Mutating a nanobody against an Arcobacter NlpC/P60 protein

The target is an NlpC/P60 family protein from Arcobacter sp. FWKO B. The site is a partly acidic, partly hydrophobic helix, together with the loop after it and neighbouring strands. All structures and binding effects here are computed, and none is a laboratory measurement.

Target sequence: MLLQKRFYLVKRVISACLLFLTTTLISDPLNSAEPSVFTETHDTKQAPLEVKNNQNFVEDVKTFLDTEYKKLQDKILEFAFSFLGQGYKFGASAKSAKTDCSLYTKNVFAKLGIDLPRTSFEQSNLGKLVSKDELQVGDLLFFRTYKRTPSHVGIYIGDNQMIHASFNSNEVKIDSLDKKYYKDRFLFAKRVI

Starting nanobody: QVQLVESGGGLVQAGGSLRLSCAASGSVRNIRLMGWYRQAPGKQREVVATSSRSGIINYADSVKGRFTISRDNDKNTVDLQMNNLKPEDTADYYCRALQLGPSYKVYDYWGQGTQVTVSS

The predicted pose of the binder on its target:
Amino acid sequence: MLLQKRFYLVKRVISACLLFLTTTLISDPLNSAEPSVFTETHDTKQAPLEVKNNQNFVEDVKTFLDTEYKKLQDKILEFAFSFLGQGYKFGASAKSAKTDCSLYTKNVFAKLGIDLPRTSFEQSNLGKLVSKDELQVGDLLFFRTYKRTPSHVGIYIGDNQMIHASFNSNEVKIDSLDKKYYKDRFLFAKRVI
Amino acid sequence: QVQLVESGGGLVQAGGSLRLSCAASGSVRNIRLMGWYRQAPGKQREVVATSSRSGIINYADSVKGRFTISRDNDKNTVDLQMNNLKPEDTADYYCRALQLGPSYKVYDYWGQGTQVTVSS
Repeated sequence: MLLQKRFYLVKRVISACLLFLTTTLISDPLNSAEPSVFTETHDTKQAPLEVKNNQNFVEDVKTFLDTEYKKLQDKILEFAFSFLGQGYKFGASAKSAKTDCSLYTKNVFAKLGIDLPRTSFEQSNLGKLVSKDELQVGDLLFFRTYKRTPSHVGIYIGDNQMIHASFNSNEVKIDSLDKKYYKDRFLFAKRVI
Repeated sequence: QVQLVESGGGLVQAGGSLRLSCAASGSVRNIRLMGWYRQAPGKQREVVATSSRSGIINYADSVKGRFTISRDNDKNTVDLQMNNLKPEDTADYYCRALQLGPSYKVYDYWGQGTQVTVSS
């Protein structure tokens, strides 16, 4: 859990640094293919190595971040699936044997060290807005059901599917986003990882 | 495809014990969840116990402390040890396996079920 939090924070910091580095690399006139030892002065000793190493470094960091993100997505699936068939109760508490839609998402993400708020409406205000064609495993999906505002939440698990605590089935289950009920009620998605 | 073979059901007196076993065979790669579900006459099917590939275990409250699930990822088996059985445990018990395929496609497999009857 602590290691996952550290990788999450490192990913955000590295992503910001990566954007900065690519901007500075574009303005660097030292992108010539000449031998890297050309800058032998102590102050510029790193410049040609940094240019070559910055390109390799950027690719290596991207590969590392992609790998760690996929590991995080796999853990989300593990925790989400572990609750399949758990009973549903509207307004369930942490002491209840049953769950509801936003308590379910809260419980799954708590295993990753991410503390989501208790209600679907509050959860809908977190994270980055994600368009439907950019959905990734772990994105939160928000729907209007018994209210016109966000009143239901699920976790995207790929293949146009979600896992959620379903009122209609009284359990945690997997449903397709192509079902008319969910297609007609979908509002937006949020990325919190 | 995956085939689930169940065994261990039967008739037992209240307070007794039974052990259910389920083995998955066929294309058993990447089975993410295995578990036991039950359906009593006139009731909806409900979860009894589940075990994820990484060892995350959940129990229904009605069976906590009495039932124990165990999973062997190498053999692709899941067992349910049922102790201190009660008449309300009488049901058809089903093995389930959830397999994740390419592009995150979910395949959901069920066994044929095994009857457990607990007499008072």

Numbering runs sequentially along each chain and follows no antibody scheme. At the start, the binder's CDR1 and CDR2 meet the target helix from Asp74 to Ser82, while CDR3 reaches across to the target's Val137, Gly158 and Ile174. Each trial mutates the baseline, the best design so far.

Trial 1 is S54L in CDR2, where Ser54 hydrogen bonds to the target's Glu78 through both side chain and backbone. The prediction flags an affinity gain, and S54L enters the baseline. Leu54 keeps the backbone bond and packs against Glu78, and the binder's Arg53 adds its own backbone bond to that glutamate. The serine hydroxyl therefore seems dispensable.

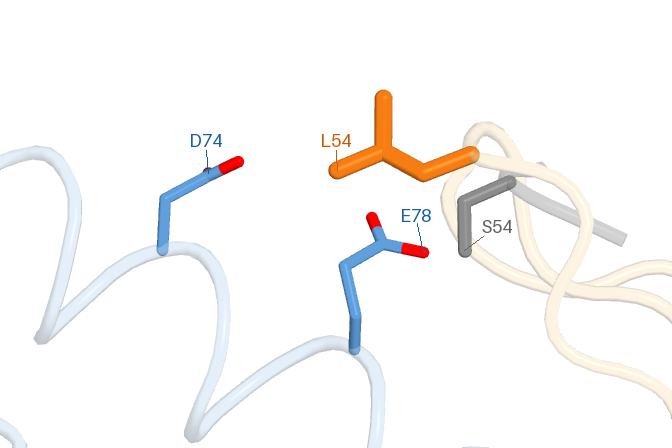
S54L beside target Asp74 and Glu78, with the old side chain gray, the new one orange and target residues blue. Only one of the repeated predictions is pictured each time, with dashes for its possible hydrogen bonds; the discussion ignores those that don't recur across predictions.

Trial 2 is R32W in CDR1. Arg32 forms salt bridges with the target's Asp74 and Glu78 and rests on its Phe81. In the model, the mutation appears to impair binding, so it is dropped. Trp32 packs against all of these and Leu77, but the binder's residues 53 and 54 lose their backbone bonds to Glu78. New CDR3 contacts do not compensate, probably because a neutral ring cannot replace a positive charge beside acidic residues.

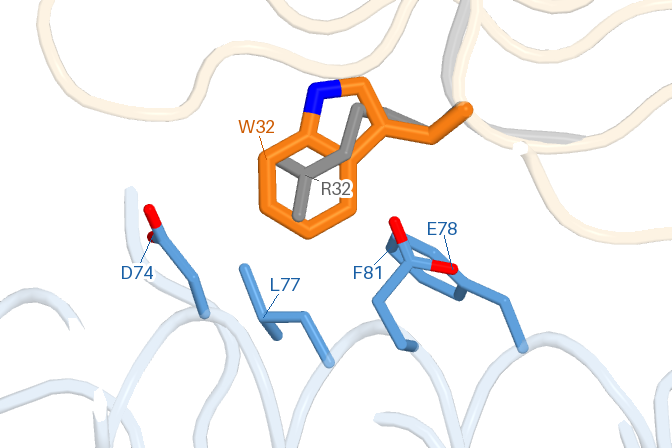
R32W with target Asp74, Leu77, Glu78 and Phe81.

Trial 3 is R53K in CDR2. Besides its backbone bond, Arg53 makes salt bridges with the target's Asp74 and Glu78. The modelled variant is seemingly a weaker binder and is set aside. Lys53 retains only the backbone bond, despite carrying the same charge. Arginine's longer reach and broad guanidinium group probably let it span carboxylates that lysine cannot.

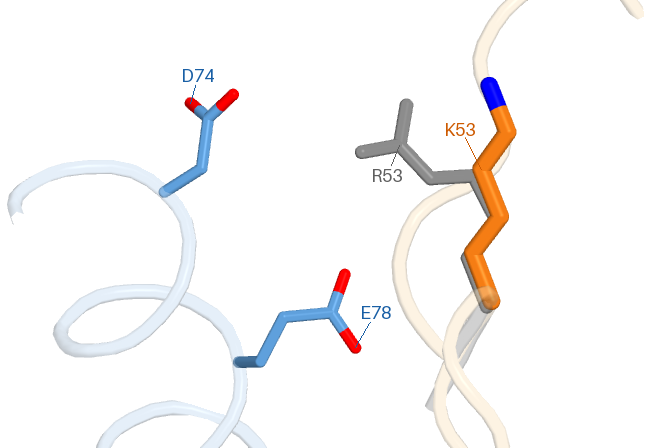
R53K with target Asp74 and Glu78.

Trial 4 is S52R, at a CDR2 serine that hydrogen bonds to the target's Glu78. It produces far weaker predicted binding and is discarded. The model finds no reliable placement for the binder, so there are no new contacts to read. Arginine might seem a natural partner for glutamate, but this position probably lies too close to the helix to hold it.

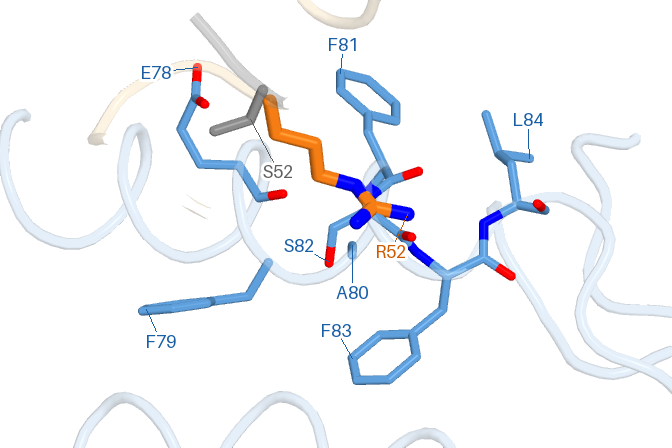
S52R laid onto the baseline's pose, beside target residues Glu78 to Leu84.

Trial 5 is Y104R in CDR3. Tyr104 lies against the target's Leu77, Val137 and Gly158, with a backbone bond to its Gln161. The mutation lowers predicted affinity and is not kept. Arg104 touches only Val137, the backbone bond is gone, and the binder's Val106 slips off Gln161. A long, charged side chain may suit this largely nonpolar patch poorly and unsettle the loop.

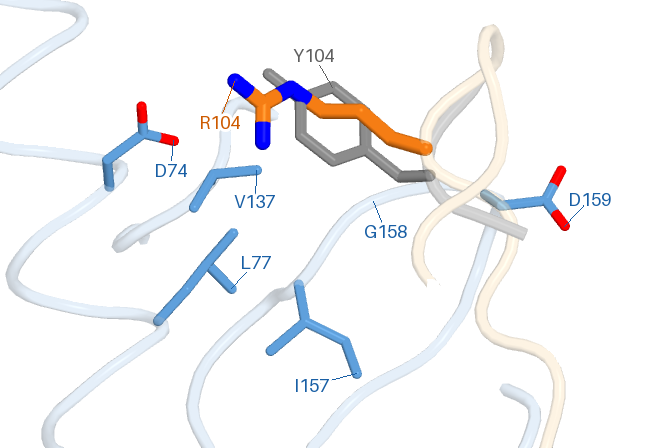
Y104R near target Leu77, Val137, Gly158 and Asp159.

Trial 6 is S52T/L54G/I56V, all in CDR2. Ser52 and the backbone of Leu54 hydrogen bond to the target's Glu78, while Leu54 packs on that residue and Ile56 on both Glu78 and Phe79. The binder is now predicted to bind far more tightly, and all three mutations join the baseline. Thr52 keeps its hydrogen bond and adds packing on the target's Glu78 and Ser82. Gly54 keeps its backbone bond, although Arg53 loses its own, and Val56 sits on the target's Phe79 and Ser82. Compact side chains may let the loop settle against the helix, but no single mutation can take the credit.

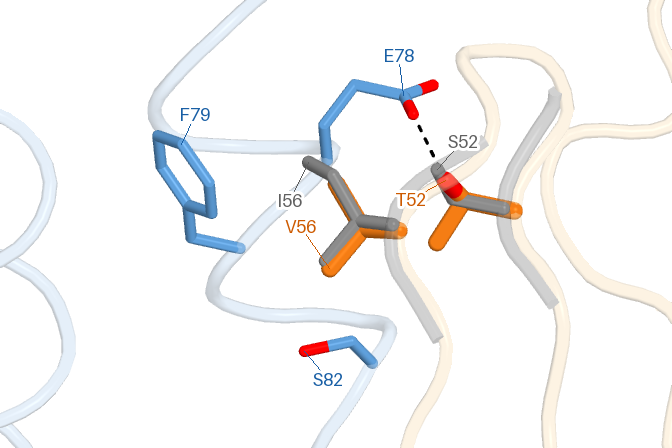
I56V and S52T with target Glu78, Phe79 and Ser82.

Trial 7 is T52K/G54Y/N58W, again in CDR2. Thr52 and Gly54 hold the target's Glu78, and Asn58 hydrogen bonds to the backbone and side chain of its Ser82. The prediction flags a large affinity loss, so the baseline stands. No dependable complex emerges. Every replacement is bulkier, which suggests crowding against the helix, though the individual effects cannot be separated.

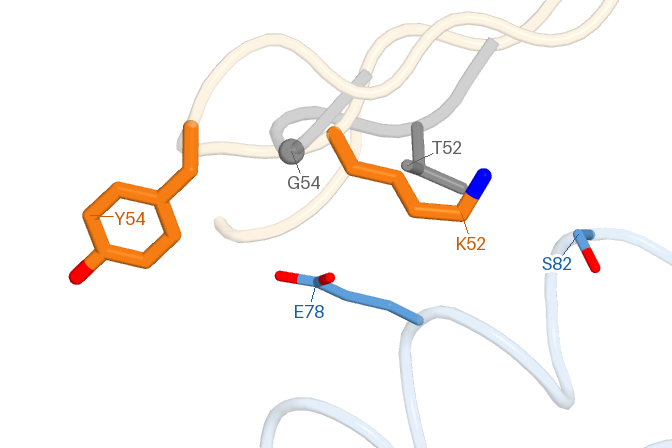
T52K and G54Y with target Glu78 and Ser82.

Trial 8 is G54A, where the glycine offers only a backbone bond to the target's Glu78. Modelled binding appears essentially unaffected, and Gly54 stays. Ala54 preserves the bond and adds some packing on Glu78. Serine, leucine, glycine and alanine can all make this backbone bond, so it may matter more than any particular side chain.

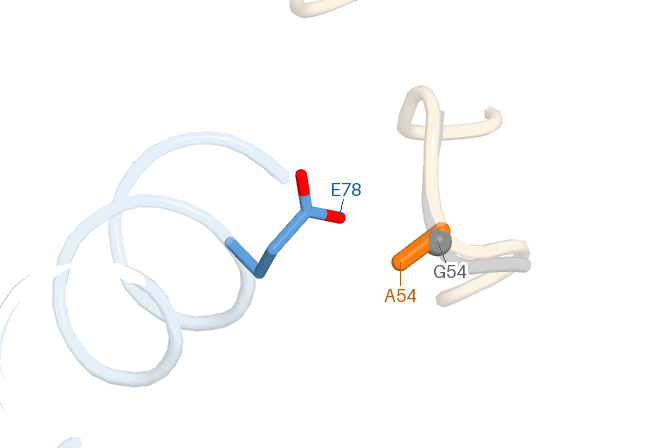
G54A beside target Glu78.

Trial 9 is T52I/G54P/Y104R. In CDR2, Thr52 and Gly54 bond to the target's Glu78, and in CDR3, Tyr104 covers its Leu77, Val137 and Gly158. The modelled variant is seemingly a much weaker binder and is rejected. Its position on the target is uncertain. Isoleucine has no hydroxyl, proline has no backbone NH to donate, and Y104R was already unfavourable alone, so any of them could contribute.

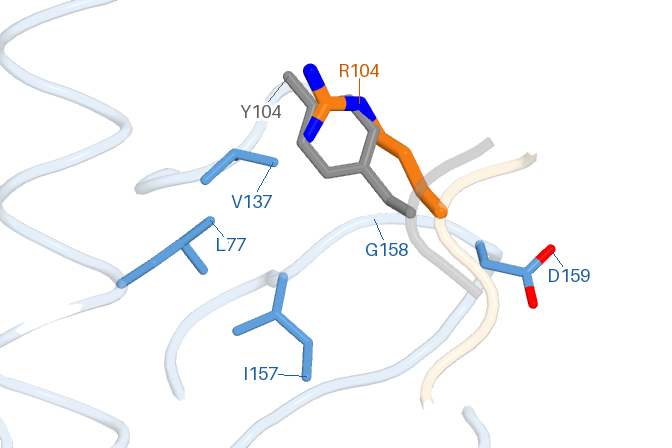
Y104R laid onto the baseline's pose, near target Leu77, Val137 and Gly158.

Trial 10 is V56K/R96T/L98F. Val56 of CDR2 rests on the target's Phe79 and Ser82. In CDR3, Arg96 grazes the target's Leu84, and Leu98 nestles among its Phe81, Leu84 and Ile174. The result is far weaker predicted binding, and none of the mutations is kept. The model cannot place the binder with confidence. A charge at 56 or a larger ring at 98 could spoil hydrophobic packing, but the cause is unresolved.

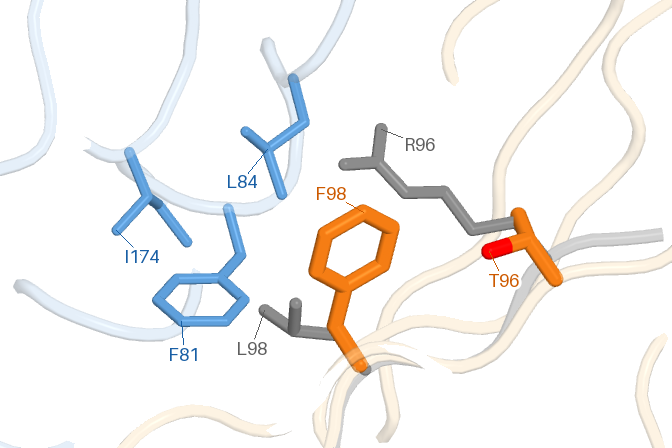
L98F and R96T with target Phe81, Leu84 and Ile174.

Trial 11 is T50S/R96E/K105Q. Thr50 of CDR2 hydrogen bonds to the backbone of the target's Ser82, while in CDR3 Arg96 brushes the target's Leu84 and Lys105 lies against its Asp159. Together the mutations sharply lower predicted affinity and are dropped. Ser50 loses the bond, Glu96 and Gln105 make much the same contacts as their predecessors, and the binder's Leu98 comes away from Leu84. Either that looser hold or the shift toward negative charge near an acidic site could be responsible.

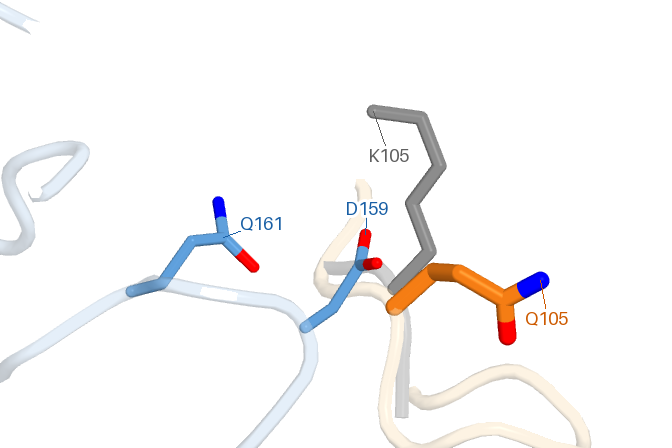
K105Q with target Asp159 and Gln161.

Trial 12 is V106T in CDR3, where Val106 packs against the target's Gln161 and Ile174. The binder is predicted to bind more tightly, and V106T joins the baseline. Thr106 still touches Ile174 and now hydrogen bonds to Gln161 through both backbone and side chain. Threonine has nearly valine's shape with a hydroxyl in place of a methyl, which probably suits this half-polar spot.

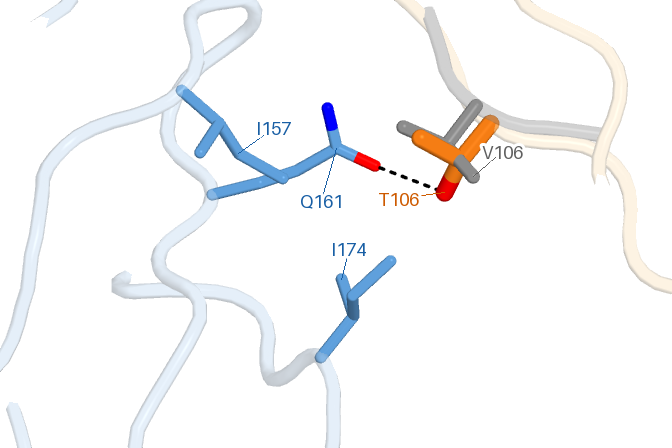
V106T with target Ile157, Gln161 and Ile174.

Trial 13 is L33F/Y104G/T106A. Leu33 of CDR1 lies on the target's Phe81 and Leu84. In CDR3, Tyr104 covers the target's Val137 and Gly158, Thr106 touches its Ile174, and both bond to its Gln161. The prediction flags little change in affinity, and the baseline stays. Gly104 and Ala106 keep their backbone bonds to Gln161, and Phe33 extends its packing to the target's Ser82. The binder's Leu100 also reaches target Phe81, and its Ser103 bonds to target Asp159. These additions may offset the lost ring and hydroxyl, or those groups may matter less than the backbone bonds.

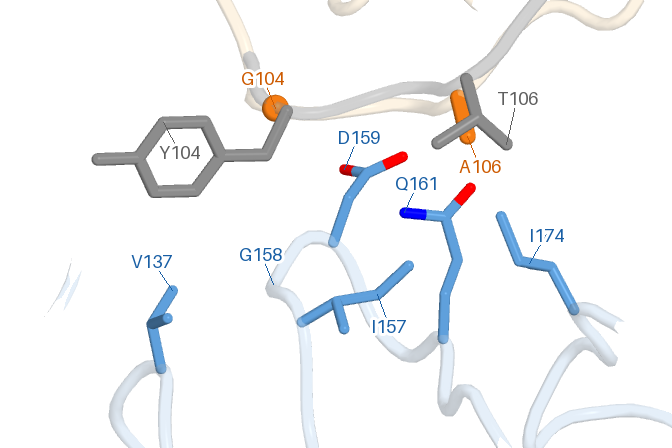
Y104G and T106A near target Val137, Gly158, Gln161 and Ile174.

Trial 14 is K105L in CDR3, where Lys105 only skims the target's Asp159 and Gln161. In the model, it appears to impair binding and is not carried forward. Leu105 packs on Asp159, and the binder's Leu100 gains contact with target Phe81 as its Leu33 loses it. The contacts give no clear explanation, though a positive charge may be useful near the aspartate even without a salt bridge.

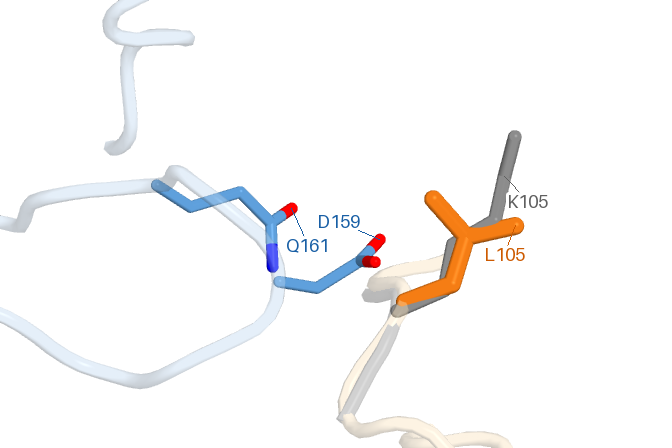
K105L with target Asp159 and Gln161.

Trial 15 is Y104G alone, removing the CDR3 ring that lies on the target's Val137 and Gly158. The modelled variant is seemingly no different as a binder, so Tyr104 remains. Gly104 keeps only the backbone bond to the target's Gln161. The ring evidently adds little, which suggests that Y104R suffered from what arginine introduced, perhaps including the loss of that bond.

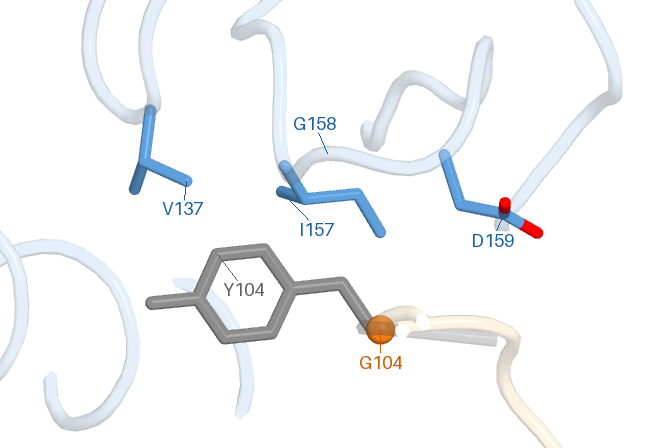
Y104G near target Val137, Ile157, Gly158 and Asp159.

Trial 16 is V56Y, at the CDR2 valine resting on the target's Phe79 and Ser82. It produces much weaker predicted binding and is discarded. Tyr56 keeps those contacts and also packs and hydrogen bonds with the target's Lys111, but the binder's Thr106 loses its backbone bond to target Gln161. The larger ring may tilt the whole binder, so that a local gain costs fit elsewhere.

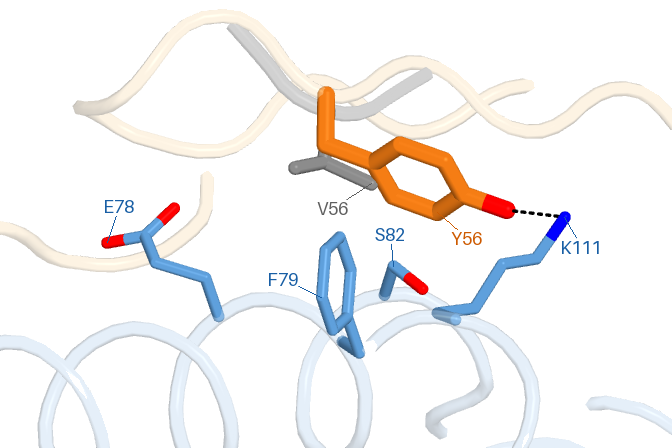
V56Y with target Glu78, Phe79, Ser82 and Lys111.

The best design overall is the baseline from trial 12, which differs from the start by S52T/S54G/I56V/V106T. It is predicted to bind far better than the starting nanobody, with a confidently modelled interface.

Final nanobody: QVQLVESGGGLVQAGGSLRLSCAASGSVRNIRLMGWYRQAPGKQREVVATSTRGGVINYADSVKGRFTISRDNDKNTVDLQMNNLKPEDTADYYCRALQLGPSYKTYDYWGQGTQVTVSS

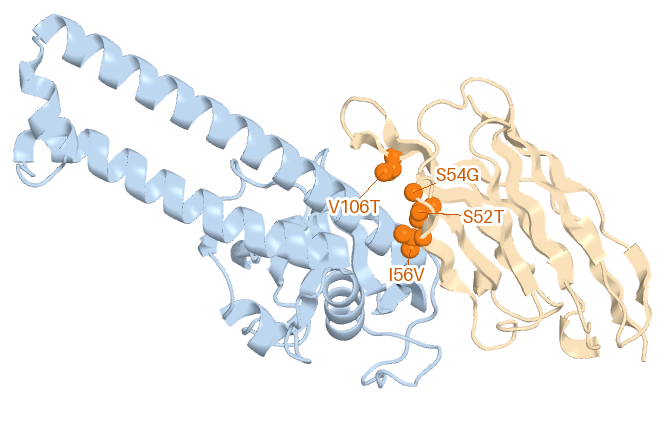
The whole final complex, with the target pale blue, the binder pale orange and side chains that differ from the start as orange spheres.

Against this target, the predictions favor arginine at binder positions 32 and 53, facing the target's acidic Asp74 and Glu78. They favor a compact CDR2 along the helix: threonine at 52, glycine or alanine at 54 with its backbone bonded to Glu78, and valine at 56. The binder's Thr50, Asn58 and Tyr37 bond to the target backbone at Ser82 and Leu84, while its Leu33 and Leu98 cover the target's Phe81 and Leu84, although none of these was tested alone. In CDR3, the predictions favor backbone bonds from 104 and 106 to the target's Gln161, threonine at 106 and lysine at 105, with the ring at 104 optional. They disfavor a long side chain at 52, a bulky ring at 56, arginine at 104, and the loss of positive charge at 32 or 105.